# A nanobody against a PepSY-like protein

The target is the putative beta-lactamase-inhibitor-like PepSY-like domain-containing protein of *Duncaniella dubosii*.

Target sequence: MTGASSYDVLFASGLEIDFDADGNWTDVDAPRGKVLPAGIVPLEIEEQLPDLSTTTGVNEISRDIYGYELELINGQELAFDTTYKFLGFLD

Starting nanobody, numbered sequentially: DVQLQESGGGSVQAGGSLTLSCTASGLTSSNSPMGWYRQAPGKERELIATINSSHYPYYKDSVQGRFIITRDNTGDNTKSTVTLQMNRLKPEDTAVYYCNTVNRNTRTQTWGQGTRVTVSS

Predicted starting complex, target first:
Amino acid sequence: MTGASSYDVLFASGLEIDFDADGNWTDVDAPRGKVLPAGIVPLEIEEQLPDLSTTTGVNEISRDIYGYELELINGQELAFDTTYKFLGFLD
Amino acid sequence: DVQLQESGGGSVQAGGSLTLSCTASGLTSSNSPMGWYRQAPGKERELIATINSSHYPYYKDSVQGRFIITRDNTGDNTKSTVTLQMNRLKPEDTAVYYCNTVNRNTRTQTWGQGTRVTVSS
Repeated sequence: MTGASSYDVLFASGLEIDFDADGNWTDVDAPRGKVLPAGIVPLEIEEQLPDLSTTTGVNEISRDIYGYELELINGQELAFDTTYKFLGFLD
Repeated sequence: DVQLQESGGGSVQAGGSLTLSCTASGLTSSNSPMGWYRQAPGKERELIATINSSHYPYYKDSVQGRFIITRDNTGDNTKSTVTLQMNRLKPEDTAVYYCNTVNRNTRTQTWGQGTRVTVSS
């Protein structure tokens, strides 16, 4: 089993990070309407975003052994595989 | 099991149009985006358009404005038909076109067998 959260850390800024039992992050959430701090979204994904979305700003990223999901400020969700290839918009 | 079947490929003169169709069955709520990829001789398979079950499209820049992806879901969303209307075709659009869907929980991609499109000058 992978991707299950074991604990979380809530920062004073409102940023929340969920971790698995091994201490690897599984989910990073910014407060509603805010973007994630720089450096959290992998560069390989971040470089694709200008071409993929008419709306900018990533509010949440999650990862597991199968890849990544991003949620944008506007609520759109994007899927990427483990090699950072874009797979499409989710509902 | 998800099953995908493409149709509508063929040969056409440059400037012409073709409509590709993909029929999907066995979809679950975990299968959200469906899309079209293509692979030209000697090139990697590339994503050219997607559409989710809420009908939100994505187009690669090279096809934006020429290709139109649409999707028609049946009652409980276990079946869908996805079409790709290809207009103003160019020789560089010559490729095998593949229909695809993604399971959002496993990122597993399911592929059709492909349909060949040839655009002659």

All structures and binding effects here are computed rather than measured, and may be mistaken.

## CDR1, CDR3 and the target's last strand

The first design carries p.Pro33Ile, in CDR1, where the proline rests against the target's Gly88 and Leu90. It is predicted to bind more tightly and becomes the incumbent, the best design so far. Ile33 spans target Leu87 through Leu90, and binder Asn52 gains a hydrogen bond to the target's Phe89 backbone. The branched side chain probably covers this hydrophobic strand more fully.

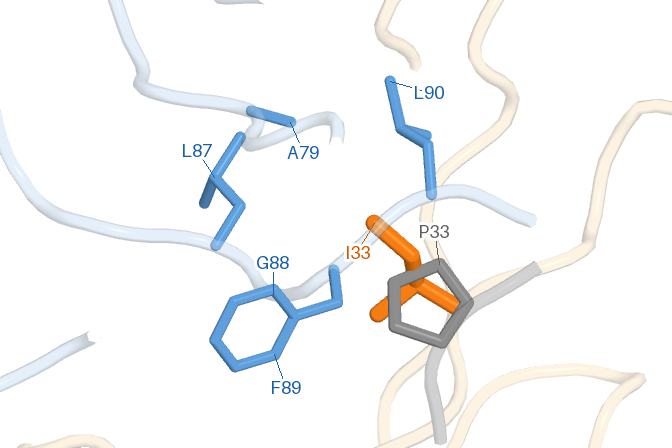
Mutation p.Pro33Ile beside target Leu87 to Leu90, with the old side chain gray, the new one orange and target residues blue. The close-ups each come from a single predicted structure, whose polar contacts are dashed; the text goes by what most predictions agree on, which may be fewer bonds.

In p.Ser32Asp/p.Arg107Leu, the CDR1 serine only grazes target Leu90 and Asp91, while the CDR3 arginine contacts target Met1 and Tyr66 and forms a salt bridge with Glu69. The pair ranks higher and is carried forward. Leu107 lies along target Tyr66 to Glu69, and Asp32 hydrogen-bonds to the target's Asp91 backbone despite their like charges. Nonpolar contact may repay the lost salt bridge, though neither mutation is tested alone.

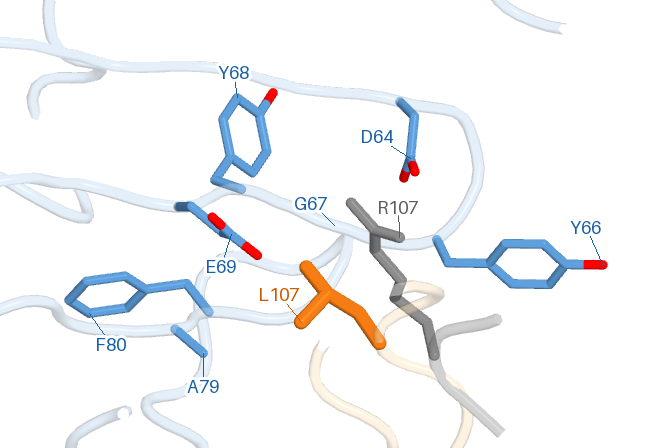
Mutation p.Arg107Leu beside target Tyr66, Gly67, Tyr68 and Glu69.

Two CDR3 positions change in p.Asn105Arg/p.Leu107Tyr. Asn105 has no lasting target contact, and Leu107 covers target Tyr66 to Glu69. Predicted binding is worse, so the incumbent stays. Tyr107 keeps much of that contact and hydrogen-bonds to target Glu69, while Arg105 just brushes target Asp64. These contacts do not explain the loss.

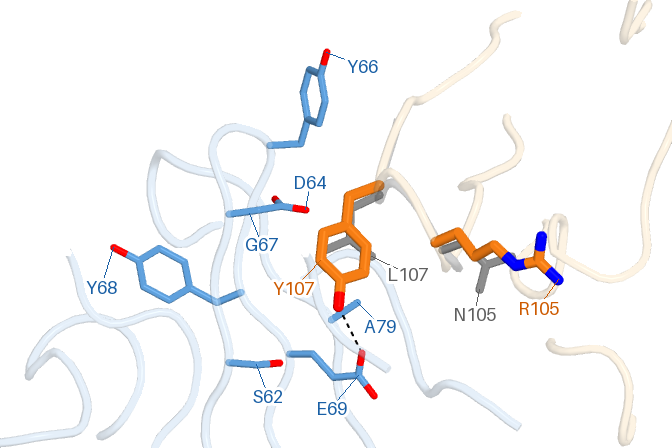
Mutations p.Asn105Arg/p.Leu107Tyr near target Asp64, Tyr66 and Glu69.

With p.Ile33Phe/p.Leu107Tyr, aromatic rings replace the side chains on target Leu87 to Leu90 and Tyr66 to Glu69. This design ranks far lower and is dropped. The model cannot place it reliably on the target. Because Tyr107 still allowed docking in the previous design, Phe33 may be too bulky for its site.

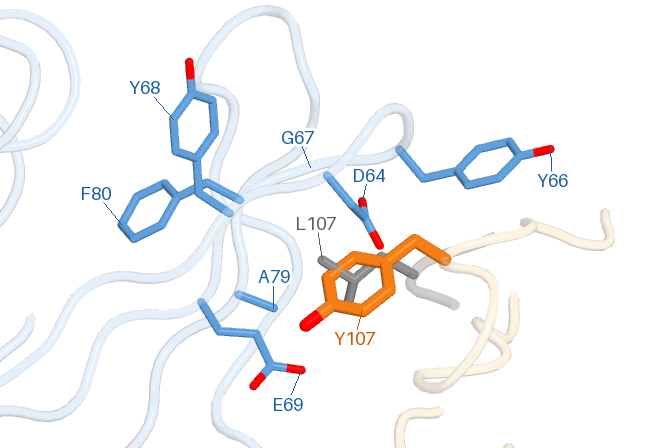
Mutation p.Leu107Tyr overlaid on the incumbent's pose, near target Tyr66 to Glu69.

Next comes p.Ser54Gly/p.Arg104Glu/p.Leu107Ile. In CDR2, Ser54 hydrogen-bonds to target Asp91. In CDR3, Arg104 pairs with target Glu77, touches Leu90 and bonds to the Asp91 backbone, while Leu107 covers target Tyr66 to Glu69. The combination is expected to reduce affinity greatly and is not kept. The nanobody moves elsewhere, with Glu104 by target Phe11 and Leu15, and Ile107 by target Ile17, Trp25 and Ile40. Reversing a charge beside an acidic patch is a plausible cause.

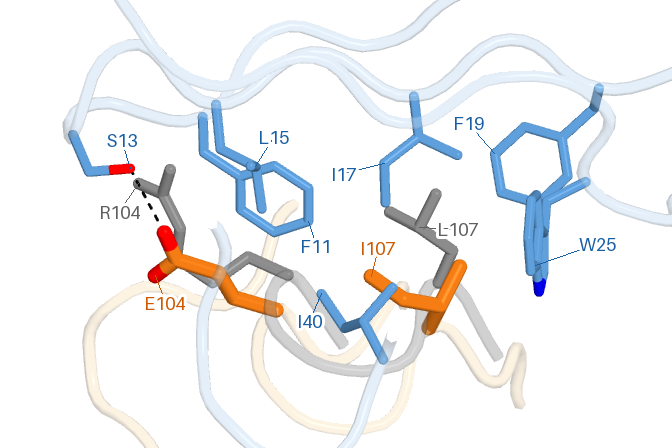
Mutations p.Arg104Glu/p.Leu107Ile near target Phe11, Leu15, Ile17 and Trp25, with the incumbent overlaid on this design's pose.

The design p.Ile33Val/p.Ser53Asn/p.Thr108Asn alters one residue in each CDR, touching the target's Leu87 to Leu90, Asp91 and Tyr66 respectively. Its rank is about the same, and the incumbent remains. Both asparagines keep their predecessors' partners, while Val33 reaches the strand only lightly. A smaller aliphatic residue seems tolerable there, at least in this combination.

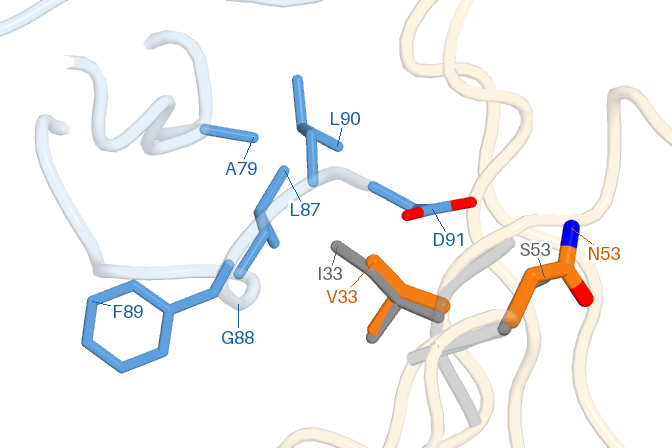
Mutations p.Ile33Val/p.Ser53Asn beside target Leu87 to Asp91.

In p.Tyr58Lys/p.Arg104Ser, CDR2 gives up a ring that sits against target Leu52, Phe86 and Phe89, and CDR3 gives up the arginine paired with target Glu77. The design is predicted to bind much more weakly and is set aside. It docks differently, with Lys58 forming a salt bridge to target Asp8 and Ser104 against target Phe11. Either lost side chain could have been holding the original orientation.

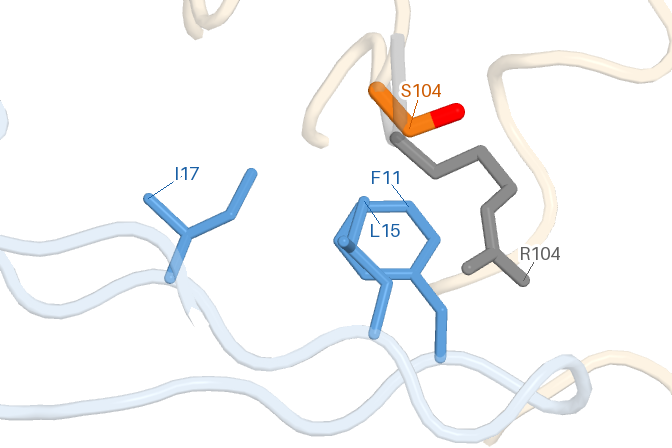
Mutation p.Arg104Ser near target Phe11, Leu15 and Ile17, with the incumbent overlaid on this design's pose.

## Around the target's Asp91 and Phe89

The mutations p.Asp32Gly/p.Pro57Thr/p.Thr108Ala replace an aspartate next to target Leu90 and Asp91, a CDR2 proline out of contact, and a threonine against target Tyr66. Together they are expected to enhance affinity, giving a new incumbent. Gly32 and Thr57 make no sustained contact, Ala108 still meets target Tyr66, and binder Ser53 and Ser54 regain backbone hydrogen bonds to target Asp91. Removing a neighboring negative charge may let CDR2 settle around that acid, but the three effects cannot be separated.

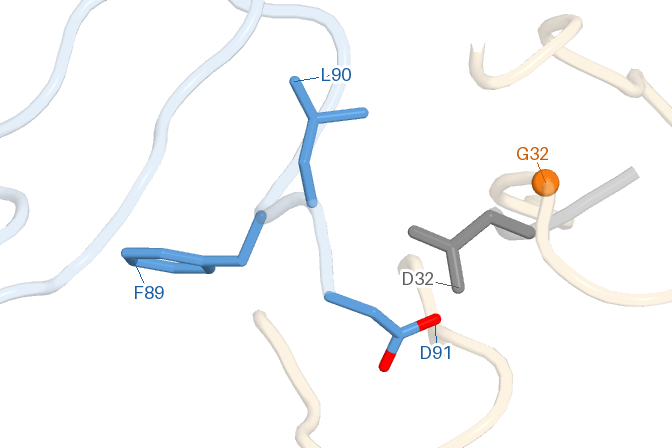
Mutation p.Asp32Gly near target Phe89, Leu90 and Asp91.

In p.Tyr56Phe/p.Asn105Ala, the CDR2 tyrosine leans on target Phe89 and hydrogen-bonds to Gln76, while the asparagine skims target Met1. Predicted binding is essentially unchanged, as is the incumbent. Phe56 keeps the ring contact without the hydrogen bond, and Ala105 stays peripheral. The hydroxyl apparently adds little, perhaps because water can serve as its partner equally well.

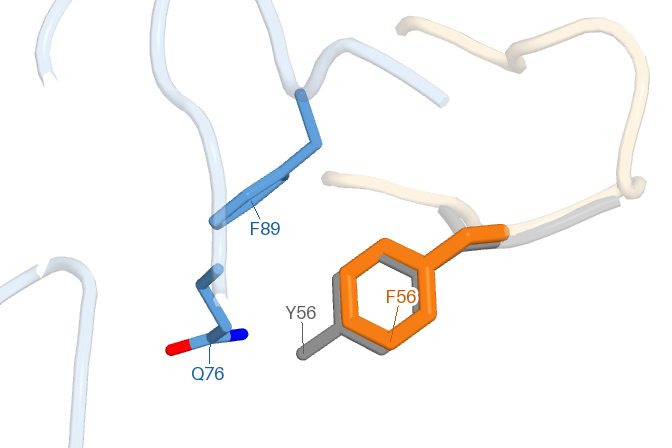
Mutation p.Tyr56Phe beside target Gln76 and Phe89.

Both residues grow in p.Ser54Val/p.Tyr58Trp. Ser54 bonds to target Asp91 through backbone and side chain, and Tyr58 sits against target Leu52, Phe86 and Phe89. The design ranks about level with the incumbent and is not adopted. Trp58 meets the same hydrophobic patch, which seems to accept a larger ring. Val54 touches target Asp91 without hydrogen bonds, and binder Arg104 gains a salt bridge to that acid, possibly compensating.

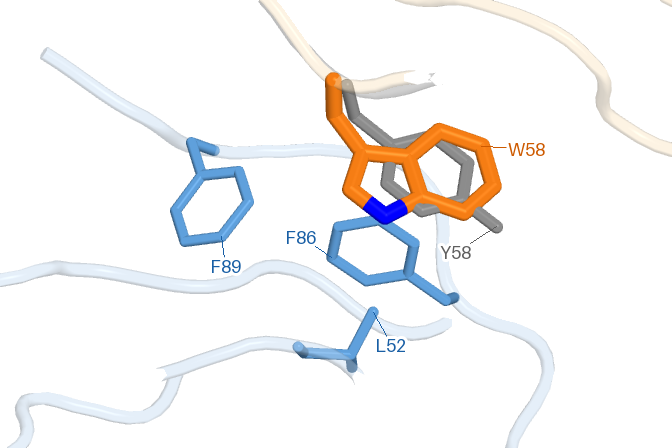
Mutation p.Tyr58Trp beside target Leu52, Phe86 and Phe89.

## CDR2 and CDR3 on the target's sheet

The design p.Tyr56Phe/p.Thr106Asn/p.Leu107Tyr changes the tyrosine at target Gln76 and Phe89, a threonine at the fringe of target Tyr66, and the leucine now contacting target Gly67, Tyr68, Ala79 and Leu90. It is predicted to bind far worse and is discarded. Yet Asn106 meets target Tyr66, and Tyr107 spreads to target Met1, Phe80 and Leu87 and hydrogen-bonds to Glu69. Binder Ala108 loses target Tyr66, and binder Asp61 approaches the like-charged target Asp51. Every design with Tyr107 so far has ranked lower, suggesting that the ring fits poorly despite its broad contact.

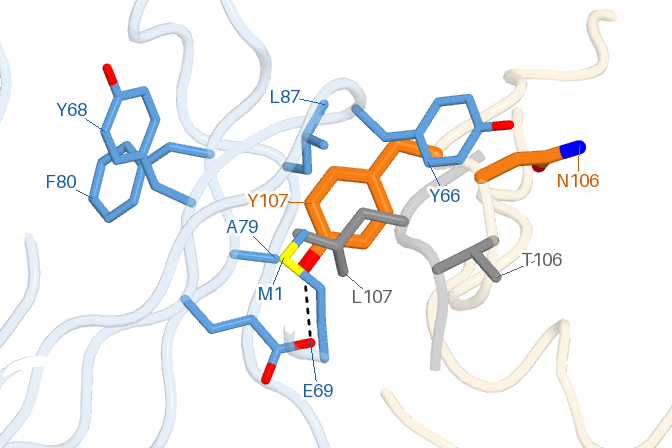
Mutations p.Thr106Asn/p.Leu107Tyr near target Met1, Tyr66, Glu69, Phe80 and Leu87.

In p.Thr57Asn/p.Tyr58Lys/p.Thr106Gly, Thr57 has no regular partner, Tyr58 covers target Leu52, Phe86 and Phe89, and Thr106 grazes target Tyr66. The result ranks lower, leaving the incumbent in place. Lys58 retains target Leu52 and Phe86 and bonds to the Asp51 backbone, but loses Phe89; a charged chain probably covers this patch less well than a ring. Since the pose survives here, losing Arg104 becomes the likelier reason that p.Tyr58Lys/p.Arg104Ser moved.

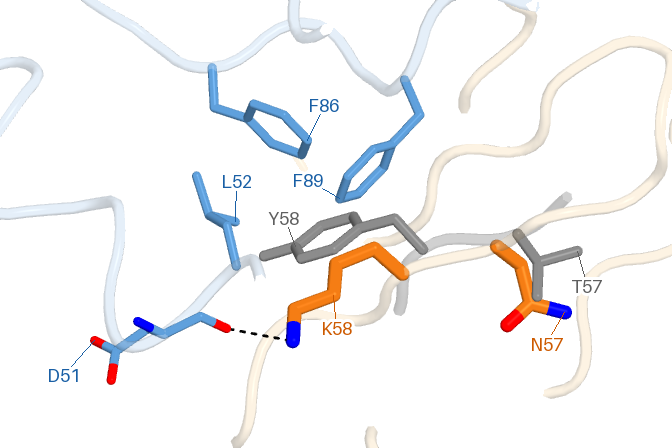
Mutations p.Thr57Asn/p.Tyr58Lys near target Asp51, Leu52, Phe86 and Phe89.

With p.Tyr56Phe/p.Asn105Arg, the residues replaced are again the tyrosine at target Gln76 and Phe89 and the asparagine near target Met1. No real change in affinity is predicted, and the incumbent holds. Phe56 stays on target Phe89, and Arg105 hardly reaches the target. Position 105 thus looks permissive, which points to Tyr107 as the liability in p.Asn105Arg/p.Leu107Tyr.

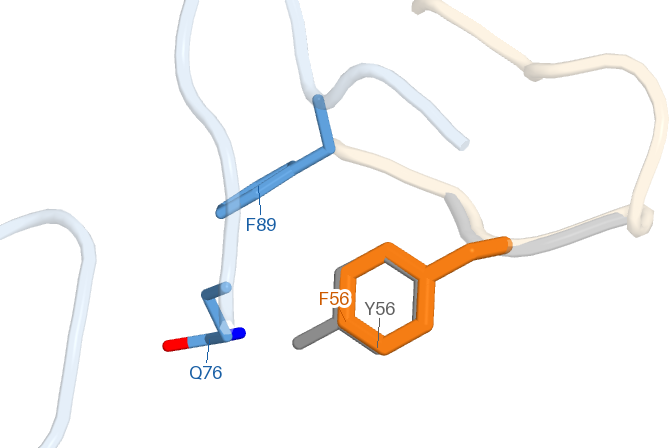
Mutation p.Tyr56Phe next to target Gln76 and Phe89.

All three CDRs change in p.Ile33His/p.Tyr56Ser/p.Arg104Asn. Ile33 lies on target Gly88 to Leu90, Tyr56 meets target Gln76 and Phe89, and Arg104 forms salt bridges with target Glu69 and Glu77. Predicted binding is far weaker, and the design is dropped. No dependable complex emerges. Losing hydrophobic cover and charge pairing together could explain this, without singling out any mutation.

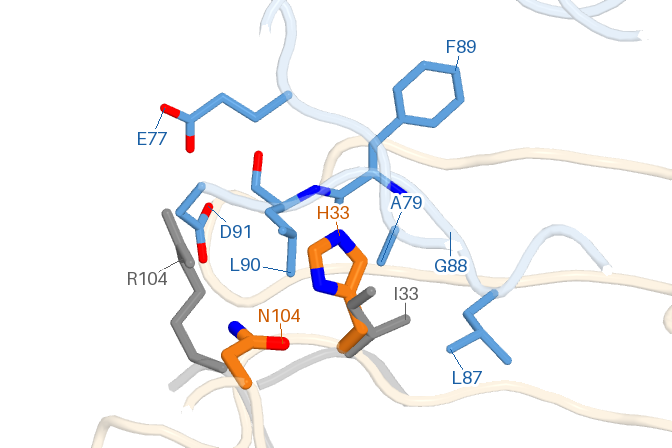
Mutations p.Ile33His/p.Arg104Asn overlaid on the incumbent's pose, near target Glu77 and Leu87 to Asp91.

Side chains shrink in p.Asn52Gly/p.Thr57Ser/p.Ala108Gly. In CDR2, Asn52 bonds to the target's Phe89 backbone and touches Asp91, and Thr57 is out of contact; Ala108 rests on target Tyr66. This is expected to reduce affinity and is not carried forward. Gly52 loses the hydrogen bond, and Gly108 only skims target Tyr66. The lost contacts, or the flexibility that glycines add, may account for the drop.

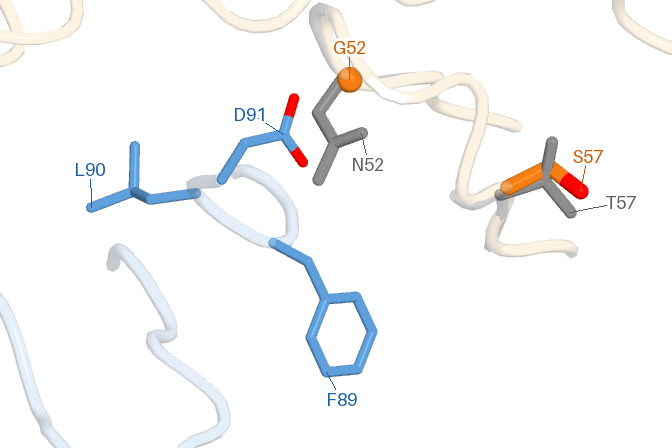
Mutations p.Asn52Gly/p.Thr57Ser near target Phe89, Leu90 and Asp91.

The set p.Ser54Met/p.Tyr56Phe/p.Tyr58Arg stays within CDR2, replacing the serine bonded to target Asp91 and both tyrosines that meet target Phe89. It ranks far below the incumbent, which stays. The prediction offers no trustworthy placement. Phe56 has been tolerated before, so suspicion falls on a charge at the hydrophobic patch under position 58, or on the bulk of Met54.

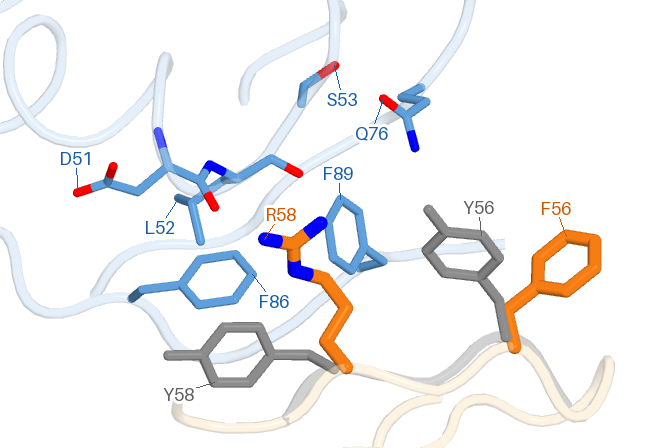
Mutations p.Tyr56Phe/p.Tyr58Arg overlaid on the incumbent's pose, near target Leu52, Gln76, Phe86 and Phe89.

In p.Tyr56Gln/p.Tyr58Phe, the first tyrosine contacts target Gln76 and Phe89, and the second target Leu52, Phe86 and Phe89. The design is predicted to bind about equally well and does not replace the incumbent. Gln56 preserves both the hydrogen bond and the Phe89 contact, and Phe58 keeps the whole patch. Position 56 apparently needs no ring, and position 58 no hydroxyl.

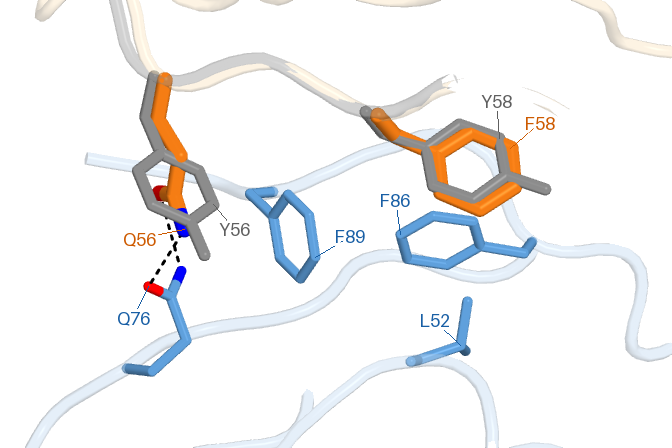
Mutations p.Tyr56Gln/p.Tyr58Phe beside target Leu52, Gln76, Phe86 and Phe89.

## The whole interface

The best design is p.Ser32Gly/p.Pro33Ile/p.Pro57Thr/p.Arg107Leu/p.Thr108Ala relative to the start. It ranks far higher than the starting nanobody, and its interface is predicted with confidence.

Final sequence: DVQLQESGGGSVQAGGSLTLSCTASGLTSSNGIMGWYRQAPGKERELIATINSSHYTYYKDSVQGRFIITRDNTGDNTKSTVTLQMNRLKPEDTAVYYCNTVNRNTLAQTWGQGTRVTVSS

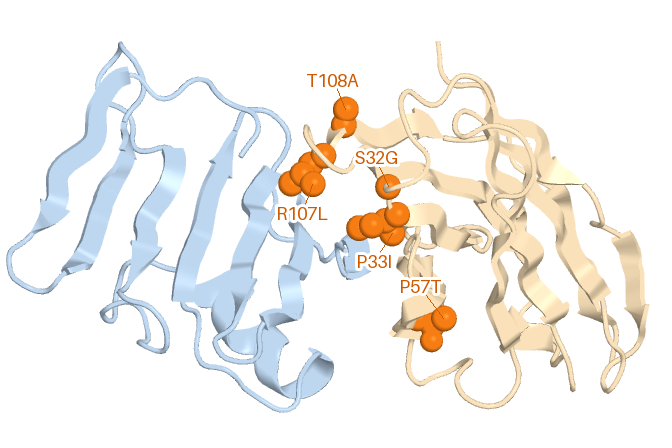
The final complex, with the target pale blue, the binder pale orange and side chains that differ from the start as orange spheres.

The predictions favor a binder that covers the target's hydrophobic stretch from Phe86 to Leu90 and complements the acids around it. On the binder, that means isoleucine at 33, where valine also seems tolerable, and an aromatic ring at 58 against target Leu52, Phe86 and Phe89. They also favor leucine at 107 over target Gly67, Tyr68 and Ala79, and Arg104 paired with target Glu69 and Glu77. Asn52 bonds to the target's Phe89 backbone, and serines at 53 and 54 bond to target Asp91, although the serines appear replaceable. Binder position 56 accepts tyrosine, phenylalanine or glutamine, and 105 is permissive.

The choices to avoid, all inferred from combined mutations, are replacing Arg104, placing a positive charge at 58, a bulky ring at 33 or tyrosine at 107, and trimming 52 and 108 to glycine.